The site on this DUF6968 domain-containing protein mixes nonpolar and polar chemistry. Leucines and phenylalanines lie alongside histidine, amides, carboxylates and exposed backbone, so a binder has to cover greasy surface without stranding polar groups. Structures and outcomes alike are computed, with each substitution's effect inferred from prediction rather than measured.

Target: MQAVIASSSWNAIAKDGDTFSMQLEIGLPYQVQGAEFEEWACPVSLTPLFGRLADIHGSDAVQALALAMGLARNLLQQFLQDGGRLLADDGSELTIDAILPCVADH

Starting 63-residue minibinder: MPKFKTNEEVLKELRKYLSEEELRDIKENPEKSSKEIFKIAIKKKIQGEDYAMFVYLVQELNR

Backbone model:
Amino acid sequence: MQAVIASSSWNAIAKDGDTFSMQLEIGLPYQVQGAEFEEWACPVSLTPLFGRLADIHGSDAVQALALAMGLARNLLQQFLQDGGRLLADDGSELTIDAILPCVADH
Amino acid sequence: MPKFKTNEEVLKELRKYLSEEELRDIKENPEKSSKEIFKIAIKKKIQGEDYAMFVYLVQELNR
């Protein structure tokens, strides 16, 4: 992915015990050429387990970025719920909020 | 590395958004569906987090 604007990685253990390093990359949102209305897309990848995801579209750059990050968070959350584990370098387990926190309104 | 979701799991989730006829069309036209996914989501009124998950599921079905 060219123009990566943010990245993170973690040690991962799948539910079957397979271990690997998982990397999230977020790319620079770009305006889709030739669209009838303003349309933006944000590159996102979550390798190797989910691979390079399709670029996530939105009505502006901020929406495309937010939706791409939301997809990454959702997929990581599903990985954890399915029995997967994500570990910090010291071997401690990470929660989704430690990786991609979401500030909830009360 | 095996896929996180099986094709059956992906199809089960896609039925939240699509009829069986629409699913068949996507399966039979994978390149067209990938290029038109944003327009499909607008037509089906799939928005926000559901839209992003829908895009992932269509891509995963064809991976």

The binder's N-terminal loop lies against the target's Leu49, Phe50 and Phe79. Its fourth helix runs past the target's Ile56, Leu71 and Leu75, and its third reaches Glu39 and His57.

If the starting binder undergoes Phe4Trp and Phe38Val, its complex with the target is predicted to form far less readily. Binder Phe4 nestles among the target's Leu49, Phe50, Gln78, Phe79 and Asp82, while binder Phe38 covers Glu39 and His57. Tryptophan may crowd the first site and valine may underfill the second, but the variant cannot be placed reliably.

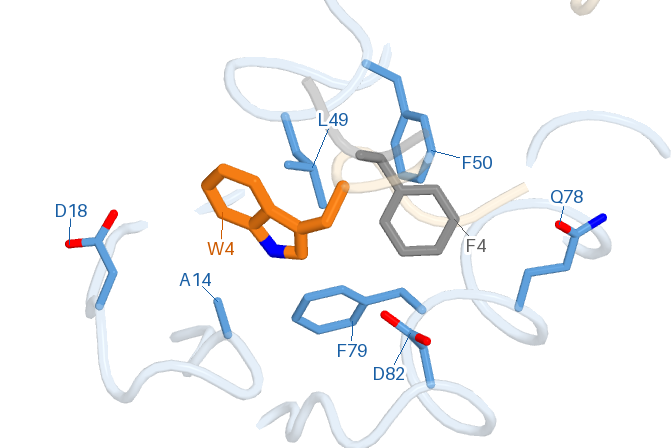
Phe4Trp, laid onto the earlier pose, near target Leu49, Phe50 and Phe79, with the old side chain gray, the new one orange and target residues blue. The close-ups each come from a single predicted structure, whose polar contacts are dashed; some don't hold up in repeat predictions, and the text doesn't count them.

It is through Lys5Leu and Tyr56Trp that the starting binder is next modified, and its predicted affinity falls steeply. Leucine cannot make binder Lys5's hydrogen bond to target Gln78. Tryptophan may be too large for the space binder Tyr56 fills among the target's Phe50, Leu53, Leu71 and Leu75, although no dependable pose emerges to show this.

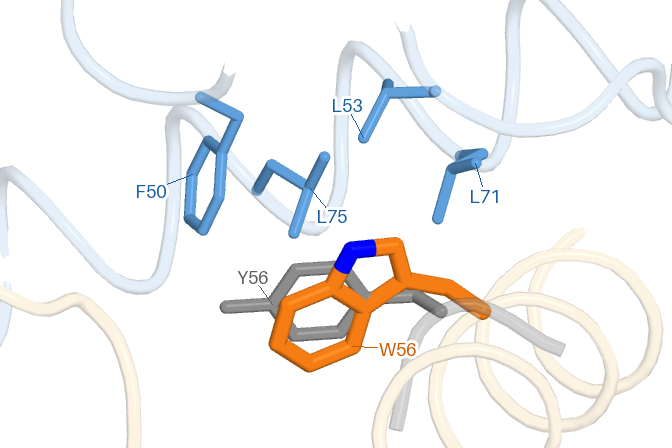
Tyr56Trp with target Phe50, Leu53, Leu71 and Leu75.

Introduced into the starting binder, Met53Tyr and Tyr56Glu produce a large loss in predicted binding. The pose is again uncertain. Glutamate would bring a charge into the target's leucine-rich patch, where shedding water is costly, and a rigid ring replaces the flexible methionine beside target Asn74.

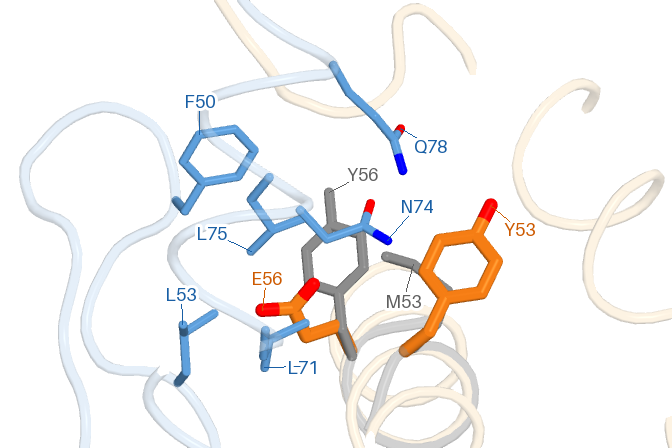
Tyr56Glu and Met53Tyr, laid onto the earlier pose, near target Phe50, Leu71, Asn74 and Leu75.

If the starting binder undergoes Lys35Ser and Phe38Tyr, the complex is expected to form far more readily, making this the best design so far. Binder Tyr38 keeps the ring against target Glu39 and His57 and adds a hydroxyl suited to polar surroundings. Binder Ser35 grazes the target's Val32, Glu39 and His57, where lysine had no lasting contact. The neighbouring binder Ser34 now meets target Asp55 and hydrogen-bonds to His57. The third helix seems to sit closer, though neither substitution can be credited alone. Both are carried forward.

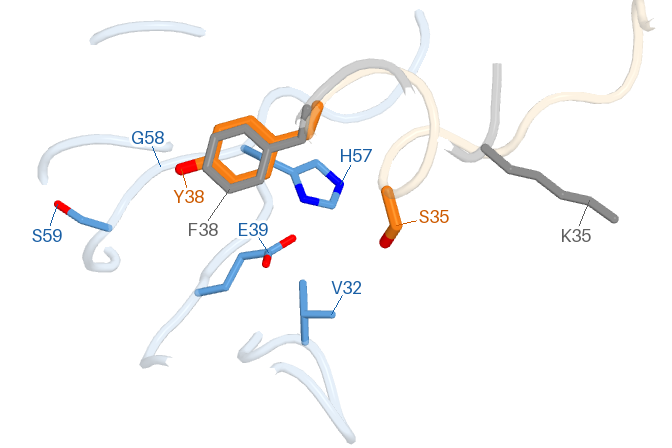
Phe38Tyr and Lys35Ser with target Val32, Glu39 and His57.

With Ser34Ala and Arg63Val, the predicted affinity of the best design so far falls sharply. Alanine still touches target His57 but loses the hydrogen bond and the contact with Asp55. At the binder's C-terminus, valine gives up Arg63's hydrogen bonds to the backbone of target Leu49 and Phe50. A new hydrogen bond from binder Ser35 to target Glu39 apparently cannot compensate.

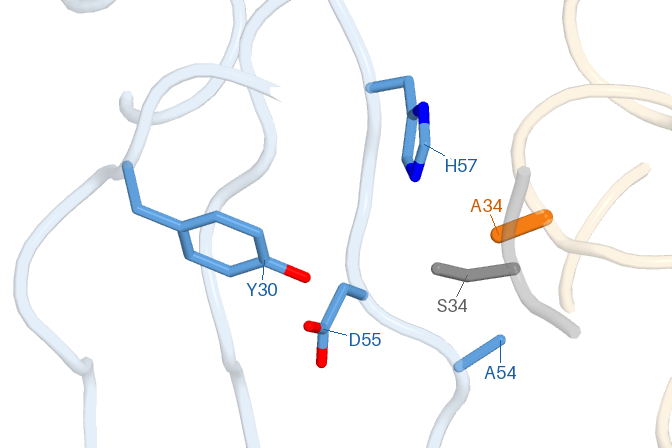
Ser34Ala with target Ala54, Asp55 and His57.

Introduced into the best design so far, Met53Glu and Arg63Tyr produce a large loss in modelled binding. Binder Met53 rests against target Asn74 and Leu75, whereas glutamate, a poor partner for leucine, makes no lasting contact. Tyrosine replaces neither of arginine's bonds to the target backbone, and binder Lys5 also lets go of target Gln78.

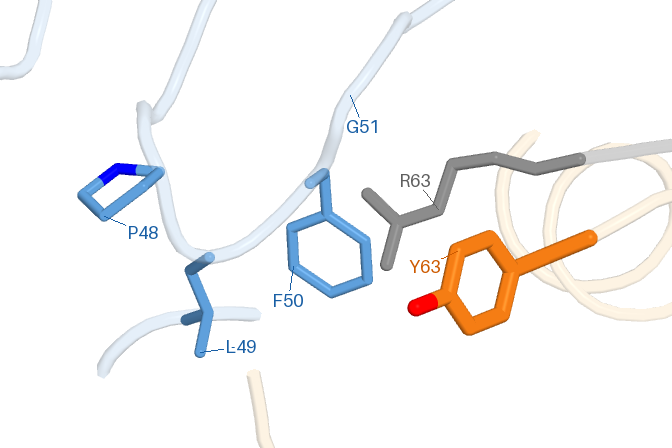
Arg63Tyr with target Pro48, Leu49 and Phe50.

If the best design so far undergoes Tyr38Leu and Arg63Val, its complex is predicted to form far less readily, and its geometry becomes unclear. Leucine offers target Glu39 and His57 neither a flat ring nor a hydroxyl, and valine's side chain cannot hydrogen-bond to the target backbone. Either change could be responsible.

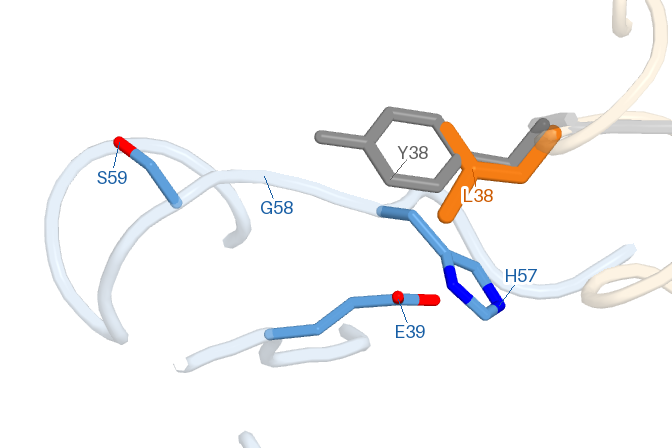
Tyr38Leu, laid onto the earlier pose, near target Glu39, His57 and Gly58.

The binder is next modified through Phe4Asp and Tyr56Met, and its computed affinity drops far below that of the best design so far. Aspartate holds none of phenylalanine's contacts, plausibly because a carboxylate suits neither the target's hydrophobic cluster nor its Asp82. Methionine retains target Leu75 but loses Phe50 and Leu71, leaving both sites less well covered.

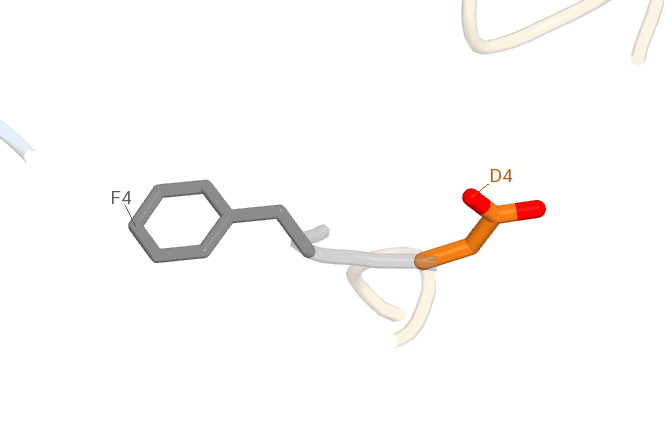
Phe4Asp, with the old binder laid onto the new pose and no target residue close enough to draw.

Introduced into the best design so far, Phe4Val and Gln59Phe produce a loss in predicted binding, though not a drastic one. Valine preserves contact with target Leu49 and Phe50 but falls short of Gln78, Phe79 and Asp82. Binder Phe59 still touches target Ala54, but loses Leu53 and glutamine's hydrogen bonds to the backbone of Arg52 and Ala54. A small hydrophobe may thus do part of Phe4's job.

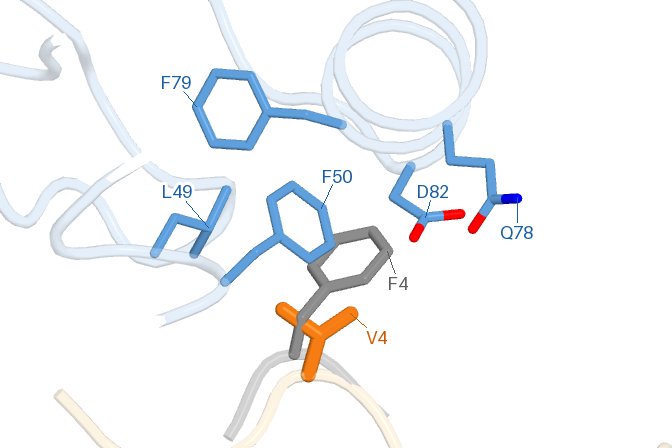
Phe4Val with target Leu49, Phe50, Gln78 and Phe79.

If the best design so far undergoes Val55Pro and Tyr56Phe, the complex is expected to form far less readily. No trustworthy pose results. Binder Val55 lies against target Ala54 and Ile56, and proline, lacking a backbone NH, probably distorts the helix there. That would mask any effect of removing the hydroxyl next door.

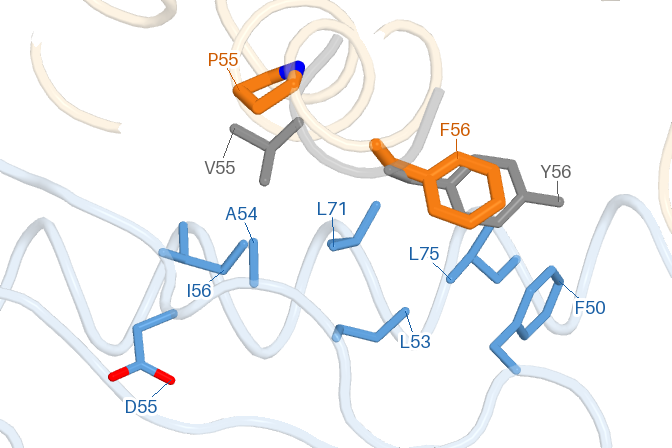
Tyr56Phe and Val55Pro with target Phe50, Ala54, Ile56 and Leu71.

It is through Tyr17Phe and Ile42Lys that the binder is modified next, and its predicted affinity rises above that of the best design so far. Neither position, in the binder's first and third helices respectively, has a lasting target contact before or after. The contacts therefore do not explain the gain, which might arise within the binder's own fold. Both substitutions are kept, and this becomes the best design so far.

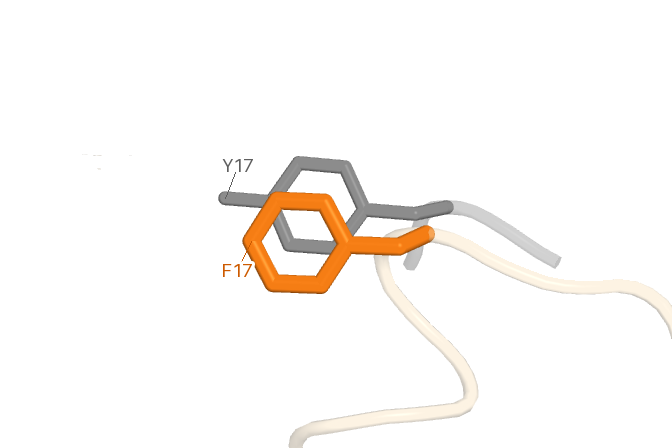
Tyr17Phe, with no target residue close enough to draw.

Introduced into this new best design, Leu11Ile and Ser35Arg produce a large loss in computed binding. Binder position 11, in the first helix, stays clear of the target. Arginine loses serine's light touch on target Val32 and His57, and binder Ser34 parts from Asp55 and His57 altogether. This resembles the starting design with Lys35, suggesting that a long side chain here unsettles its neighbour.

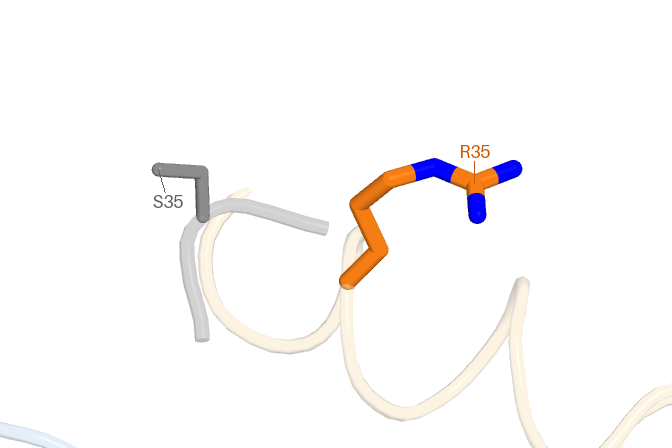
Ser35Arg, with the old binder laid onto the new pose and no target residue close enough to draw.

If the best design so far undergoes Met1Leu and Tyr56Phe, its complex is predicted to form far less readily. Leucine keeps target Pro48 and Leu49 but no longer reaches Phe20. Phenylalanine meets the same target residues as tyrosine, so the contacts reveal no specific role for the hydroxyl. Binder Phe4 also slips from target Asp82, and binder Val55 and Gln59 from Ala54, hinting at a wider shift.

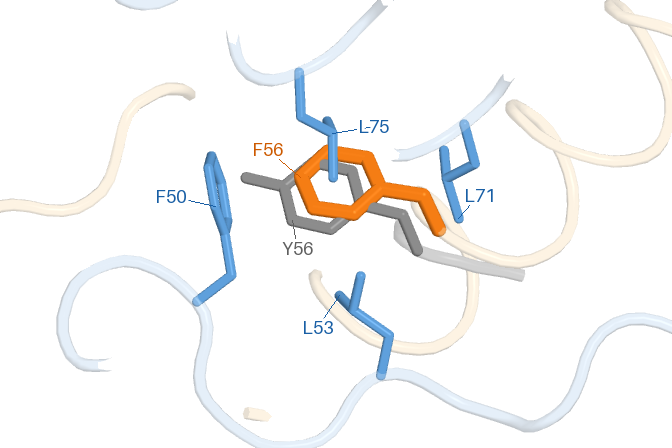
Tyr56Phe with target Phe50, Leu53, Leu71 and Leu75.

With Tyr51Ala and Met53Thr, modelled affinity falls far below that of the best design so far. Binder Tyr51 spans the target's Ile56, His57 and Leu67 and hydrogen-bonds to the His57 backbone, all of which alanine forfeits. Threonine only brushes target Leu71, where methionine reached Leu75. Both shorter side chains probably leave gaps along the fourth helix.

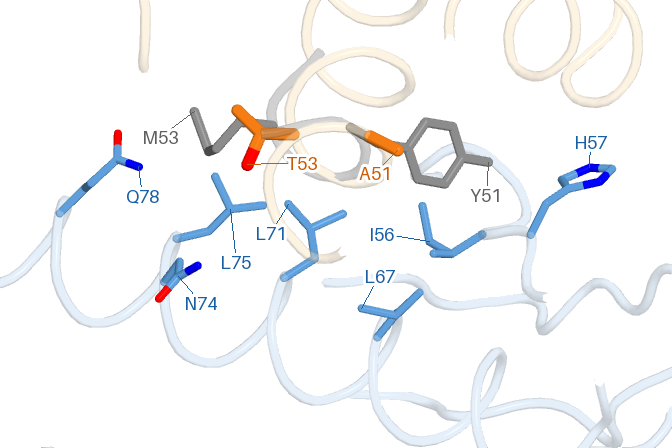
Tyr51Ala and Met53Thr with target Ile56, His57, Leu67, Leu71 and Leu75.

Introduced into the best design so far, Ser35Arg and Val55Ile produce a large loss in expected binding. This time arginine forms a salt bridge with target Glu39 and touches the target's Val32, Ala35 and His57. However, binder Ser34 and Tyr51 stop packing against His57, and isoleucine only skims target Ile56 while losing Ala54. The added bulk may displace contacts worth more than the salt bridge.

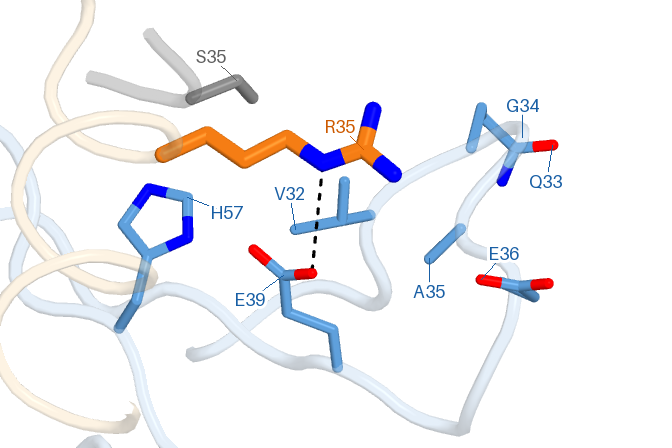
Ser35Arg with target Val32, Ala35, Glu39 and His57.

If the best design so far undergoes Tyr38His and Ala52Leu, the complex is predicted to form far less readily. The smaller histidine ring keeps target His57 but loses Glu39. Leucine extends alanine's contact with target Leu71 to Leu67 and Gly70, yet binder Lys5, Ser34 and Val55 lose interactions with target Gln78, His57 and Ala54, respectively. Leucine may be wedging the surfaces apart, though its effect is not isolated.

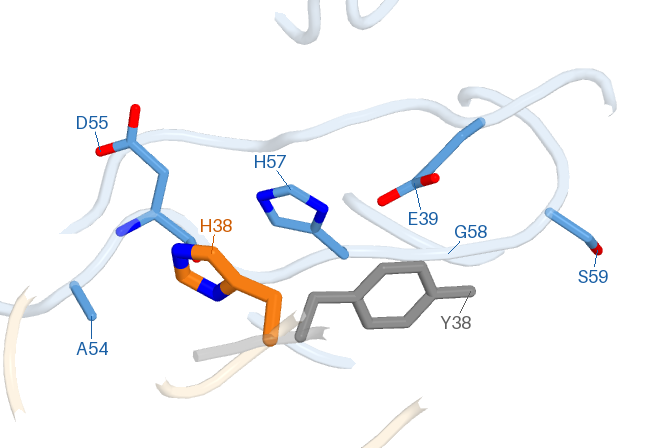
Tyr38His with target Glu39, His57 and Gly58.

It is through Lys3Met and Arg63Lys that the best design so far is modified, and its predicted affinity falls steeply. Where binder Lys3 grazed target Leu49, methionine reaches Phe50, Gln78 and Phe79, the territory of binder Phe4. The loop seems to rearrange, as binder Met1, Phe4 and Lys5 lose target Phe20, Asp82 and Gln78, respectively. Lysine at position 63 keeps the charge but not the hydrogen bond to the target's Leu49 backbone.

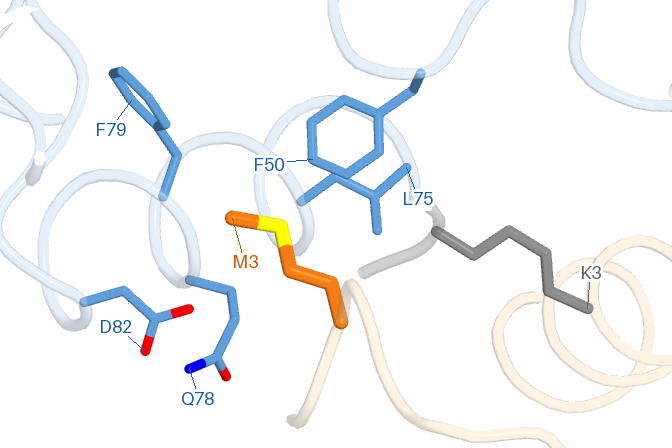
Lys3Met, with the old binder laid onto the new pose, near target Phe50, Gln78 and Phe79.

The best design overall carries Tyr17Phe, Lys35Ser, Phe38Tyr and Ile42Lys. It has a confidently modelled interface and is predicted to bind far better than the start.

Final binder: MPKFKTNEEVLKELRKFLSEEELRDIKENPEKSSSEIYKIAKKKKIQGEDYAMFVYLVQELNR

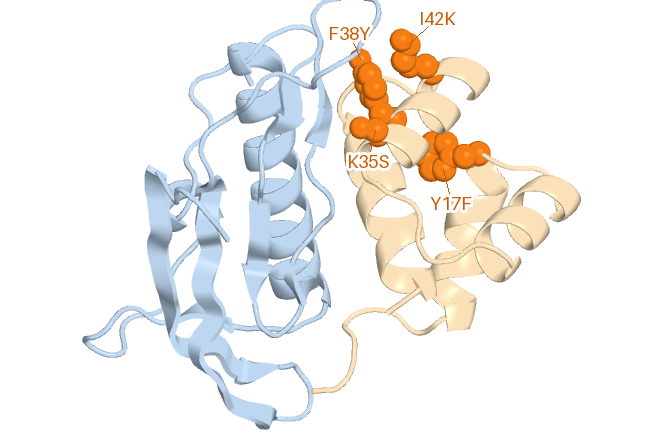
The final complex, with the target pale blue, the binder pale orange and the side chains that differ from the start as orange spheres.

Because the substitutions come in pairs, preferences at single positions remain inferences. On the target's hydrophobic side, the predictions favor binder Phe4 against Leu49, Phe50 and Phe79, and binder Tyr56 against Phe50, Leu53, Leu71 and Leu75. The binder's flexible Met1 and Met53 and compact Ala52 and Val55 complete this surface. Around target His57, they favor tyrosines at binder positions 38 and 51, a hydrogen-bonding serine at 34 and a small residue at 35. At the rim, they favor binder Lys5 for target Gln78, Arg63 for the Leu49 backbone and Gln59 beside Ala54. Away from the interface, binder Phe17 and Lys42 are favored together.

The predictions disfavor carboxylates facing the hydrophobic patches, resized aromatic anchors, proline in the fourth helix and the removal of side chains that bond to the target backbone. They also disfavor extra bulk that gains a local contact while loosening those around target His57 or Gln78.